Q: One arginine on this target, a carboxymuconolactone decarboxylase family protein from Actinomycetes, meets both chains of an antibody Fv. How is it held?

Target: MPFGGSLARRESELVILTVATERRCEYEREHHRLLGRRAGLTPAEIEGILADETVASLSPREQVLRESARVLVRTKDLDDVQWAALRRMTTEREAIELLLLVGHYDVLATTLTTLRLEPDKHR

Starting Fv: VH: EVQLVESGGGLVQPDGSLRLSCAVSGYVSVNSGSWNWIRQTPGKGLEWVASVPGGDFSSYNPSVKGRITISRDGSKNTFYLQMNSLRAEDTAVYYCAKLSARGIDLFFDVWGQGTLVTVSS VL: DIQLTQSPSSLSASVGDRVTITCRASKSLSGEKFSDLNWYQQKPGRAPKLLIYAASKLQSGVPSRFSGSGSGTHFTLTISSLQPEDFATYYCQQLLLYPYTFGQGTKVEIK

Co-folded model of the target and the binder:
């Protein structure tokens, strides 16, 4: 990757909340409510993502990032149509960042769920 | 070569139910890709109805929300449109269509020949 | 929803004429690297057939007299020299956002 194209903080938090929702990981859901707000997601957007509902205020690029994350968690892959939808909205570097971000939080959800860790409100 | 064949159309009474089938052939699995129903009436022209992509995150036109379900069965290489609470406005020719990609470009390049659904008392 | 409005709704033309059909979108269909507008031809009793994808790319097997252009919210389909087999209805279509939508169609008839 010859340049520093990267997902915006808002976009990363959108993806993380999406993974947390697909995995039903309460620790990630609670932790990233605040981080999502600080990254520029509105309360309505955050609650809509966490409820697995349509969120009409997301841009076409954000809709694709969210849908790609959902598919990656459920199927561990993107088919040619899904890849095309992602790549027309992202650079190659951003698409790779999405794959790694989803993978990281999917593994984290597995770890937290297996260890039976609950949200730490004081931390 | 990918081919799509619709079946299950016919005459149905208002508030009735009907299931359309689209058989897929040509070394392509319905488990991957985006499979769609599109209907056509003289008054509304072409109207996209529903899509089932990989991962089964189905999408629906708001005009049919709550009455129609799209699904697929990989063992039969077939996808379906279950239509309930049918109304006169659902009278149309129903096409199944495959959404395909070429690079980053998307389009419906393979269509069935259509099956007529008529809703009348 | 993204509304697509075609002009004209119908036209009459002679063999050999240049025909131009427009499609206007209620939202931009273009990004840096794409324009998400397709054109289909439909003859009576048949399914639609893809002619142009990505606003301007010609589908395999489609005659070169068909061309597409435009970006953003304004797109055109042009038939440079109308042939007898081109009398049909033409539809534009977007795949940017659900629900996917079609224009209302443009019927091209013999004068």
């Amino acid at each position: 990757m010859p340049f520093g194209g990267s997902l915006a903080r808002r976009e990363s938090e959108l993806v993380i909340l999406t993974v947390a929702t697909e995995r039903r990981c309460e620790y990630e859901r609670e932790h990233h409510r605040l981080l999502g707000r600080r990254a520029g997601l509105t309360p309505a957007e955050i609650e809509g993502i966490l409820a697995d509902e349509t969120v009409a205020s997301l841009s076409p690029r954000e809709q694709v990032l969210r849908e790609s994350a959902r598919v990656l968690v459920r199927t561990k892959d993107l088919d040619d149509v899904q890849w095309a939808a992602l790549r027309r909205m992202t650079t190659e570097r951003e698409a790779i960042e999405l794959l790694l971000l989803v993978g990281h939080y999917d593994v984290l959800a597995t770890t937290l769920t297996t260890l039976r860790l609950e949200p730490d409100k004081h931390r | 070569e990918v081919q799509l064949v619709e079946s299950g159309g016919g005459l149905v009474q208002p508030d009735g139910s009907l299931r359309l089938s689209c058989a897929v052939s040509g070394y392509v699995s319905v488990n991957s890709g985006s499979w769609n129903w599109i209907r056509q009436t003289p008054g509304k022209g072409l109207e996209w109805v529903a899509s089932v992509p990989g991962g089964d995150f189905s999408s629906y036109n708001p005009s049919v929300k709550g009455r129609i379900t799209i699904s697929r069965d990989g063992s039969k290489n077939t996808f379906y449109l279950q239509m309930n609470s049918l109304r006169a406005e659902d009278t149309a020719v129903y096409y199944c269509a495959k959404l395909s990609a070429r690079g980053i470009d998307l389009f419906f390049d393979v269509w069935g020949q259509g099956t007529l659904v008529t809703v009348s008392s | 929803d993204i509304q697509l409005t075609q002009s004209p709704s119908s036209l009459s033309a002679s063999v050999g004429d240049r025909v131009t059909i427009t499609c206007r979108a209620s939202k931009s269909l273009s990004g840096e690297k794409f324009s998400d507008l397709n054109w289909y031809q439909q003859k009576p009793g048949r399914a639609p057939k893809l002619l142009i994808y990505a606003a301007s790319k010609l589908q395999s097997g489609v005659p070169s007299r068909f061309s597409g252009s435009g970006s953003g919210t304004h797109f055109t389909l042009t038939i440079s020299s109308l042939q007898p087999e081109d009398f049909a209805t033409y539809y534009c279509q977007q795949l940017l956002l659900y629900p996917y939508t079609f224009g209302q169609g443009t019927k091209v008839e013999i004068k």

A: That is Arg88. Light Asp36 forms a salt bridge with it, the backbone of light Leu95 hydrogen-bonds to it, and light Phe34, heavy Ile104 and heavy Leu106 surround it. Nearby, heavy CDR3 covers target Val81. All structures and binding outcomes here are computed predictions, not measurements. Binder residues are labelled heavy or light and numbered sequentially along each chain; unlabelled residues are the target's.

Q: Should I expect heavy glycine 55 to serine with light aspartate 36 to tyrosine to change binding?

A: Yes, predicted binding is far worse, and no reliable complex emerges. Tyrosine cannot keep the Arg88 salt bridge, and serine may strain the backbone that bonds to Arg74. The starting design stays.

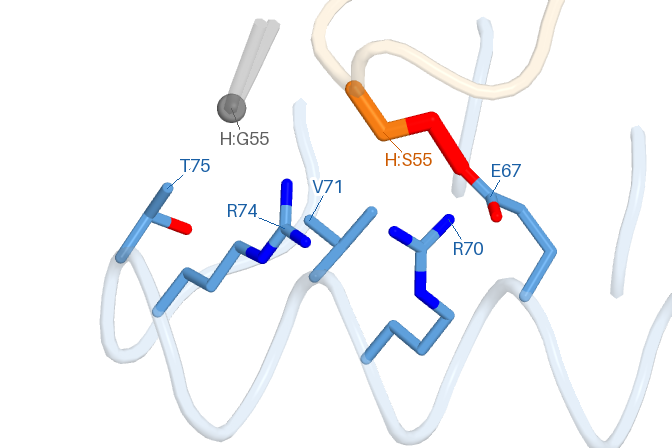
Heavy glycine 55 to serine near Arg74 and Thr75, with old side chains gray, new ones orange and target residues blue. Each close-up shows one of several predicted models, with close polar atoms joined by dashes; only those that persist from model to model count as bonds in the text.

Q: With heavy phenylalanine 57 to leucine and heavy alanine 101 to leucine, does the variant hold on as well?

A: No, it is predicted to hold far less well, and its placement is uncertain. Heavy Phe57 originally lies against Glu22, Arg70, Val71 and Arg74, while heavy Ala101 meets Val81, where leucine may be too bulky.

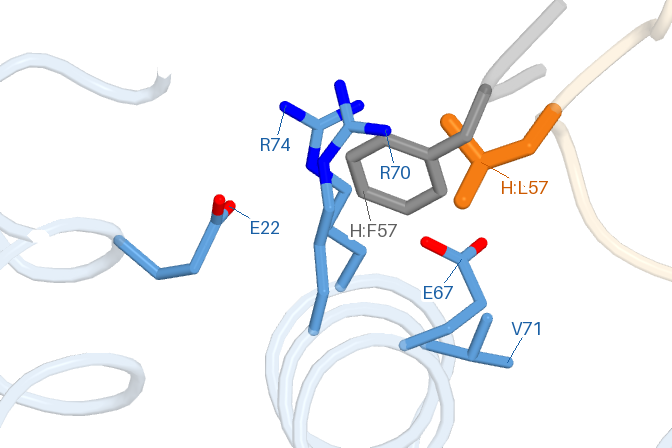
Heavy phenylalanine 57 to leucine near Arg70, Val71 and Arg74.

Q: Briefly, what is the expected effect of light phenylalanine 34 to tryptophan with light leucine 96 to methionine?

A: Greatly diminished binding is expected. Tryptophan stays against Arg88 and bonds to its backbone but loses Met89, while methionine lets go of Pro60. The hydrogen bond apparently cannot repay the lost nonpolar packing.

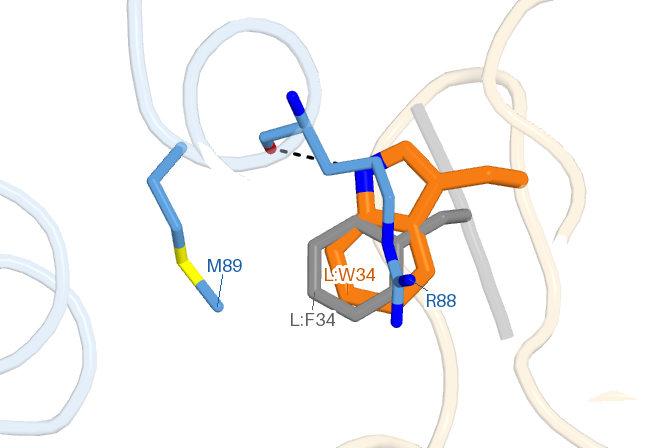
Light phenylalanine 34 to tryptophan near Arg88 and Met89.

Q: How do heavy glycine 33 to arginine and light phenylalanine 34 to leucine alter recognition?

A: Predicted recognition worsens sharply, with no dependable structure to inspect. Arginine might disturb the glycine's backbone bond to Asp79, and leucine offers Arg88 and Met89 no aromatic face.

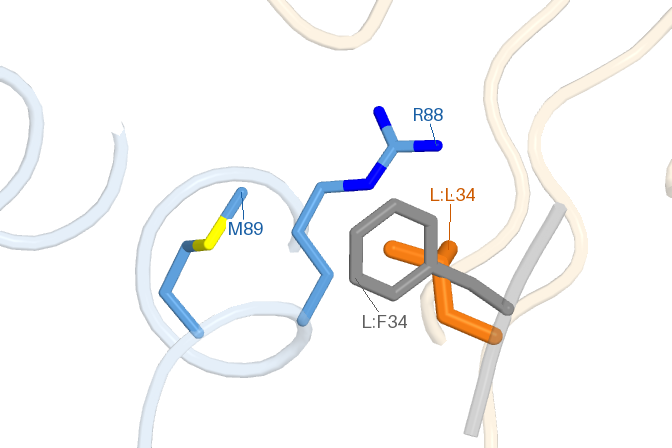
Light phenylalanine 34 to leucine near Arg88 and Met89.

Q: Where does light phenylalanine 34 to asparagine with light leucine 96 to threonine rank?

A: Below the starting design in predicted binding. These smaller, polar residues only graze Arg88, giving up the packing on Arg88, Met89 and Pro60. Heavy CDR3 gains contacts, but heavy Phe57 loses Glu22, Val71 and Arg74, suggesting that the binder shifts.

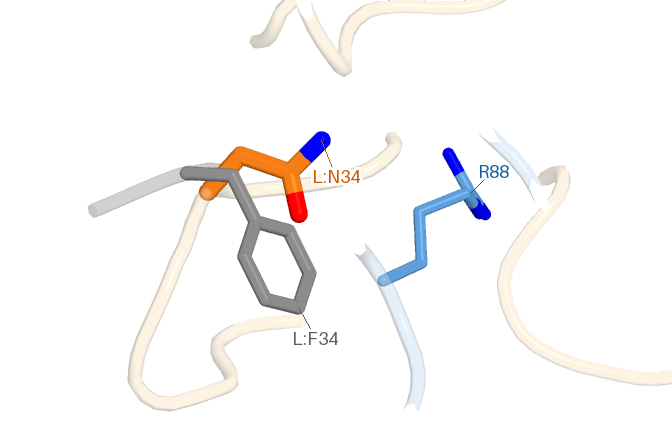
Light phenylalanine 34 to asparagine near Arg88, with the old binder superimposed on the new pose.

Q: Would heavy serine 34 to tyrosine with light tyrosine 98 to lysine leave binding intact, or change it?

A: Change it for the better, as modelled, making this the best design so far. Serine merely brushes Val81, whereas tyrosine packs against it; light position 98 has no stable contact either way. Covering the nonpolar valine may outweigh the lost backbone bonds to Asp79 and Arg74 and the lost Glu22 contact, though neither mutation is tested alone.

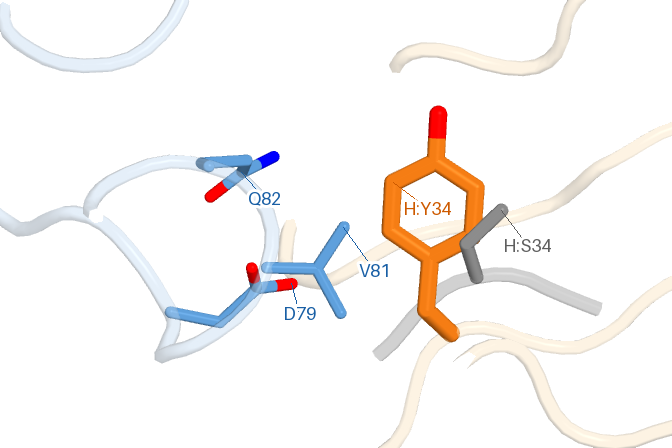
Heavy serine 34 to tyrosine near Asp79, Val81 and Gln82.

Q: Does it hold on as well after heavy glycine 33 to leucine and heavy aspartate 56 to glutamate?

A: No, its predicted hold is weaker. Neither original residue steadily touches the target, nor does the leucine, and glutamate only skims Arg74. Light Leu96 even gains Met89, so the contacts do not explain the decline.

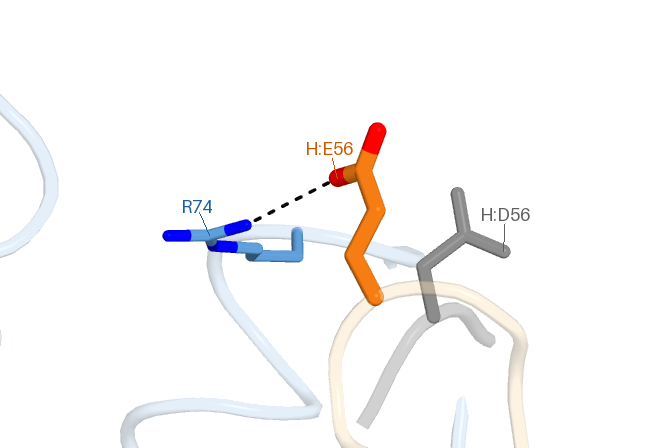
Heavy aspartate 56 to glutamate near Arg74.

Q: What should I expect from heavy proline 53 to tyrosine with heavy serine 58 to alanine?

A: Enhanced binding is expected, and both mutations carry forward. Proline scarcely reaches Asp79 and Gln82, but tyrosine packs against Glu67 and hydrogen-bonds to it, plausibly because its hydroxyl suits a carboxylate. Heavy Gly55 regains its Arg74 bond. Heavy position 58 makes no steady contact before or after.

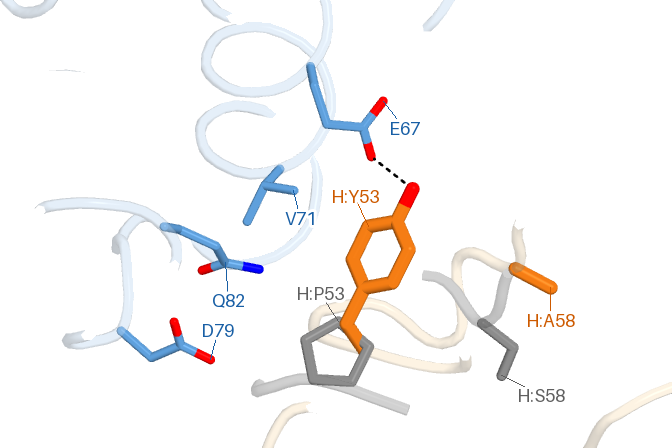
Heavy proline 53 to tyrosine and heavy serine 58 to alanine, with Glu67, Val71, Asp79 and Gln82.

Q: What happens to recognition with heavy glycine 55 to glutamine and light leucine 95 to tryptophan?

A: It is predicted to worsen greatly, leaving no trustworthy pose. Both original residues bond through their backbones, the glycine to Arg74 and the leucine to Arg88. Larger side chains may prevent that close approach.

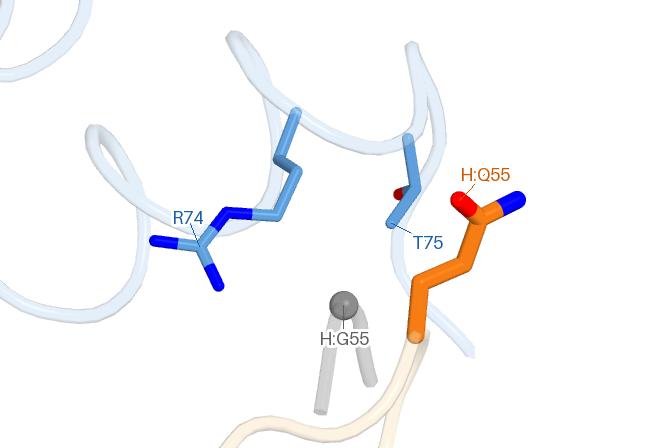
Heavy glycine 55 to glutamine near Arg74 and Thr75.

Q: How does heavy glycine 55 to proline with heavy isoleucine 104 to glycine rank against the best design so far?

A: Far below it in computed binding. Proline keeps the Arg74 bond and adds packing there and on Thr75. Glycine, however, trades isoleucine's packing on Arg87 and Arg88 for a backbone bond to Arg88, and light Lys33 loses both arginines. Uncovering them may be the cost.

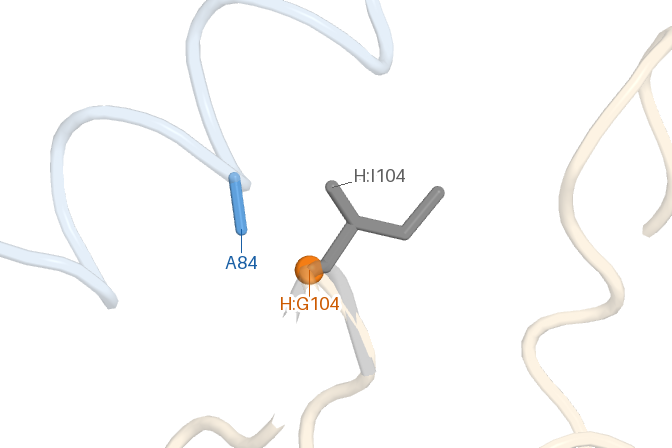
Heavy isoleucine 104 to glycine near Ala84, with the old binder superimposed on the new pose.

Q: Should heavy glycine 54 to asparagine with light phenylalanine 34 to leucine change binding?

A: Yes, for the worse, by prediction. Asparagine, like glycine, only brushes the target. Leucine keeps Arg88 but loses Met89, and light Leu95 loses its Arg88 bond. Light Leu96 reaches Met89 and light Lys98 forms a salt bridge with Glu67, apparently without making up the difference.

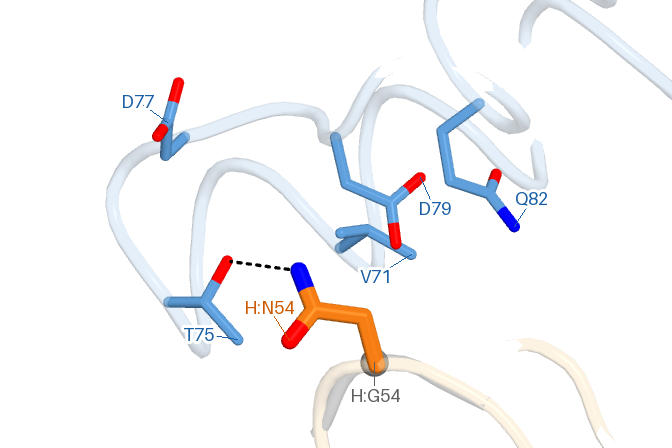
Heavy glycine 54 to asparagine near Val71, Thr75 and Asp79.

Q: Does the variant with heavy valine 28 to serine and heavy alanine 58 to serine hold on as well?

A: Yes, about as well in the prediction, so the best design so far stays. Neither position engages the target before or after. Restoring serine at little apparent cost hints that heavy Tyr53 matters more in the earlier pair.

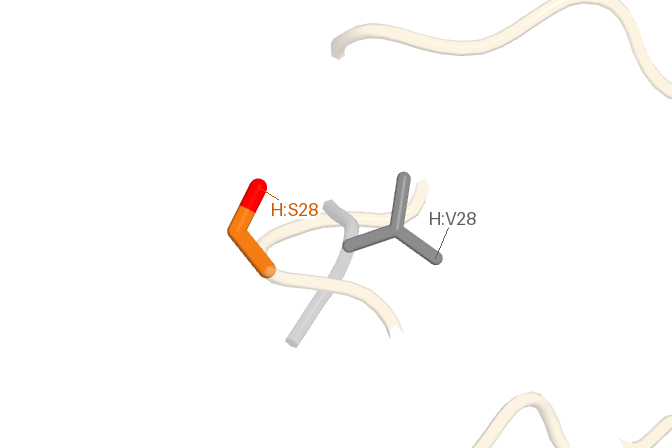
Heavy valine 28 to serine, with no target residue close enough to draw.

Q: What is the expected effect of heavy alanine 101 to aspartate with heavy isoleucine 104 to leucine?

A: Much weaker binding is expected, with no convincing bound arrangement. The alanine rests against Asp80 and Val81, so aspartate would probably face a like charge and a nonpolar surface. Leucine's different branching may also fit Arg87 and Arg88 less well.

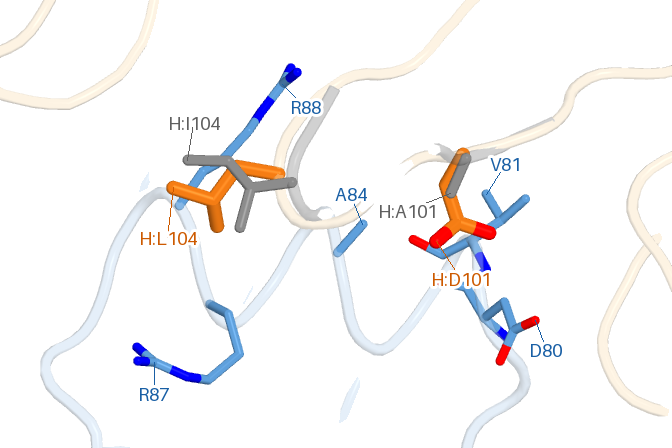
Heavy alanine 101 to aspartate and heavy isoleucine 104 to leucine, superimposed on the earlier pose near Asp80, Val81, Arg87 and Arg88.

Q: How do heavy alanine 101 to leucine and light leucine 96 to methionine affect recognition?

A: Modelled recognition becomes far worse. Leucine adds Ala84 and methionine adds Met89 to the existing contacts, but heavy Leu99 and heavy Leu106 lose Val81, and heavy Ile104 loses Arg87. Extra bulk may wedge heavy CDR3 away, which would also fit the earlier variant carrying this leucine.

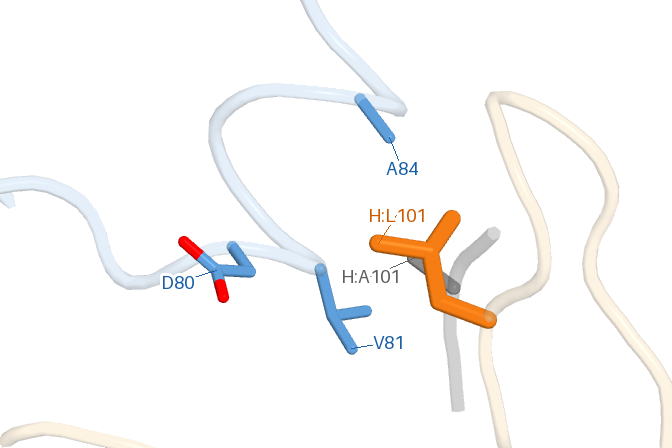
Heavy alanine 101 to leucine near Asp80, Val81 and Ala84.

Q: Where does heavy phenylalanine 57 to glycine with light leucine 97 to tyrosine rank?

A: About level in predicted binding, and it is not kept. Glycine gives up Arg70 and Val71 and barely reaches Arg74, while tyrosine retains the Pro60 contact. Either the phenylalanine ring is dispensable or the tyrosine compensates.

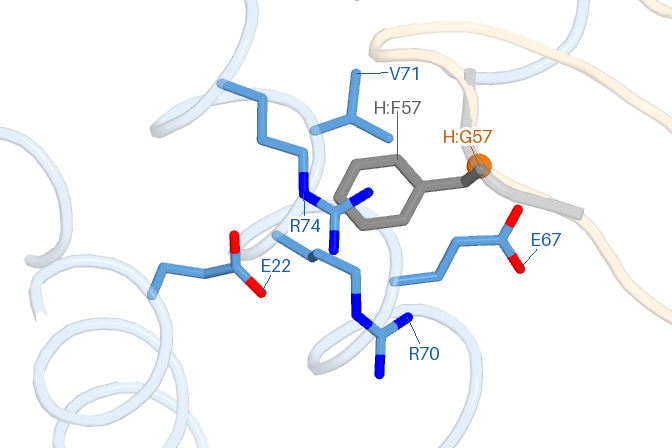
Heavy phenylalanine 57 to glycine near Arg70, Val71 and Arg74.

Q: Would heavy valine 28 to lysine with heavy phenylalanine 57 to isoleucine leave binding intact, or change it?

A: Predicted binding improves, and both mutations are kept. Isoleucine covers Arg70, Val71 and Arg74 as phenylalanine does, and heavy position 28 still has no stable contact. Heavy Tyr53 loses its Glu67 packing and light Leu95 its Arg88 bond, so the contacts leave this gain unexplained.

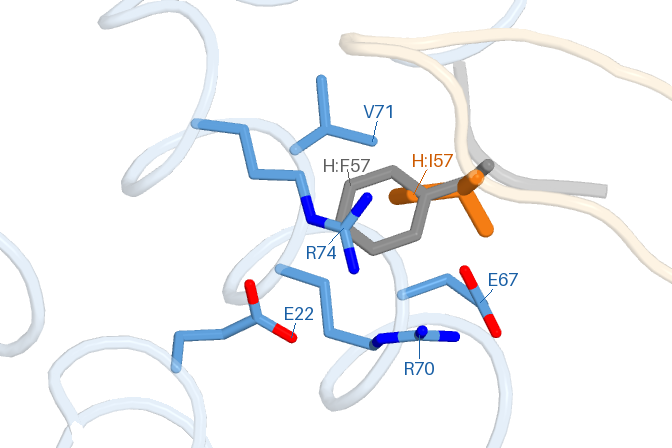
Heavy phenylalanine 57 to isoleucine near Arg70, Val71 and Arg74.

Q: Which design is best overall?

A: That last variant, predicted to bind far better than the start, with a confidently modelled interface. It carries heavy Lys28, heavy Tyr34, heavy Tyr53, heavy Ile57, heavy Ala58 and light Lys98.

Final Fv: VH: EVQLVESGGGLVQPDGSLRLSCAVSGYKSVNSGYWNWIRQTPGKGLEWVASVYGGDIASYNPSVKGRITISRDGSKNTFYLQMNSLRAEDTAVYYCAKLSARGIDLFFDVWGQGTLVTVSS VL: DIQLTQSPSSLSASVGDRVTITCRASKSLSGEKFSDLNWYQQKPGRAPKLLIYAASKLQSGVPSRFSGSGSGTHFTLTISSLQPEDFATYYCQQLLLKPYTFGQGTKVEIK

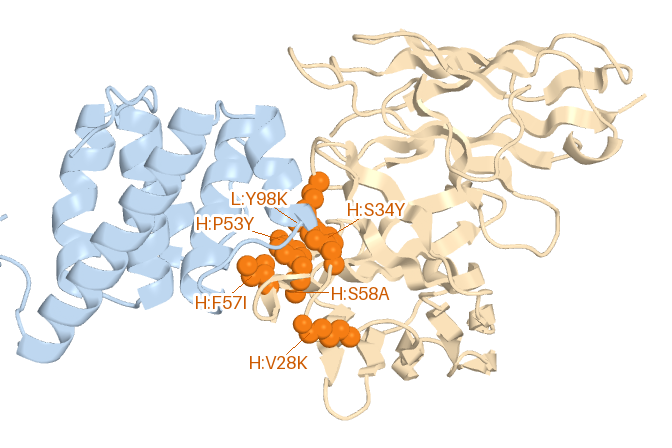
The final complex, with the target pale blue, the binder pale orange and side chains that differ from the start as orange spheres.

Q: What does this target want from a binder?

A: The predictions favor enclosing Arg88 with a carboxylate at light 36, phenylalanine at light 34 and branched nonpolar side chains at heavy 104 and heavy 106. Around Val81, they favor tyrosine at heavy 34, leucine at heavy 99 and a small alanine at heavy 101. Heavy Tyr53 supplies a hydrogen bond to Glu67, heavy Gly55 a backbone bond to Arg74, and heavy Ile57 nonpolar cover for Val71, while light Leu96 and light Leu97 meet Pro60.

They disfavor bulk or negative charge at heavy 101, and replacing heavy Gly55, heavy Ile104, light Phe34, light Asp36 or light Leu96. Because the mutations all come in pairs, each preference for a single position remains an inference.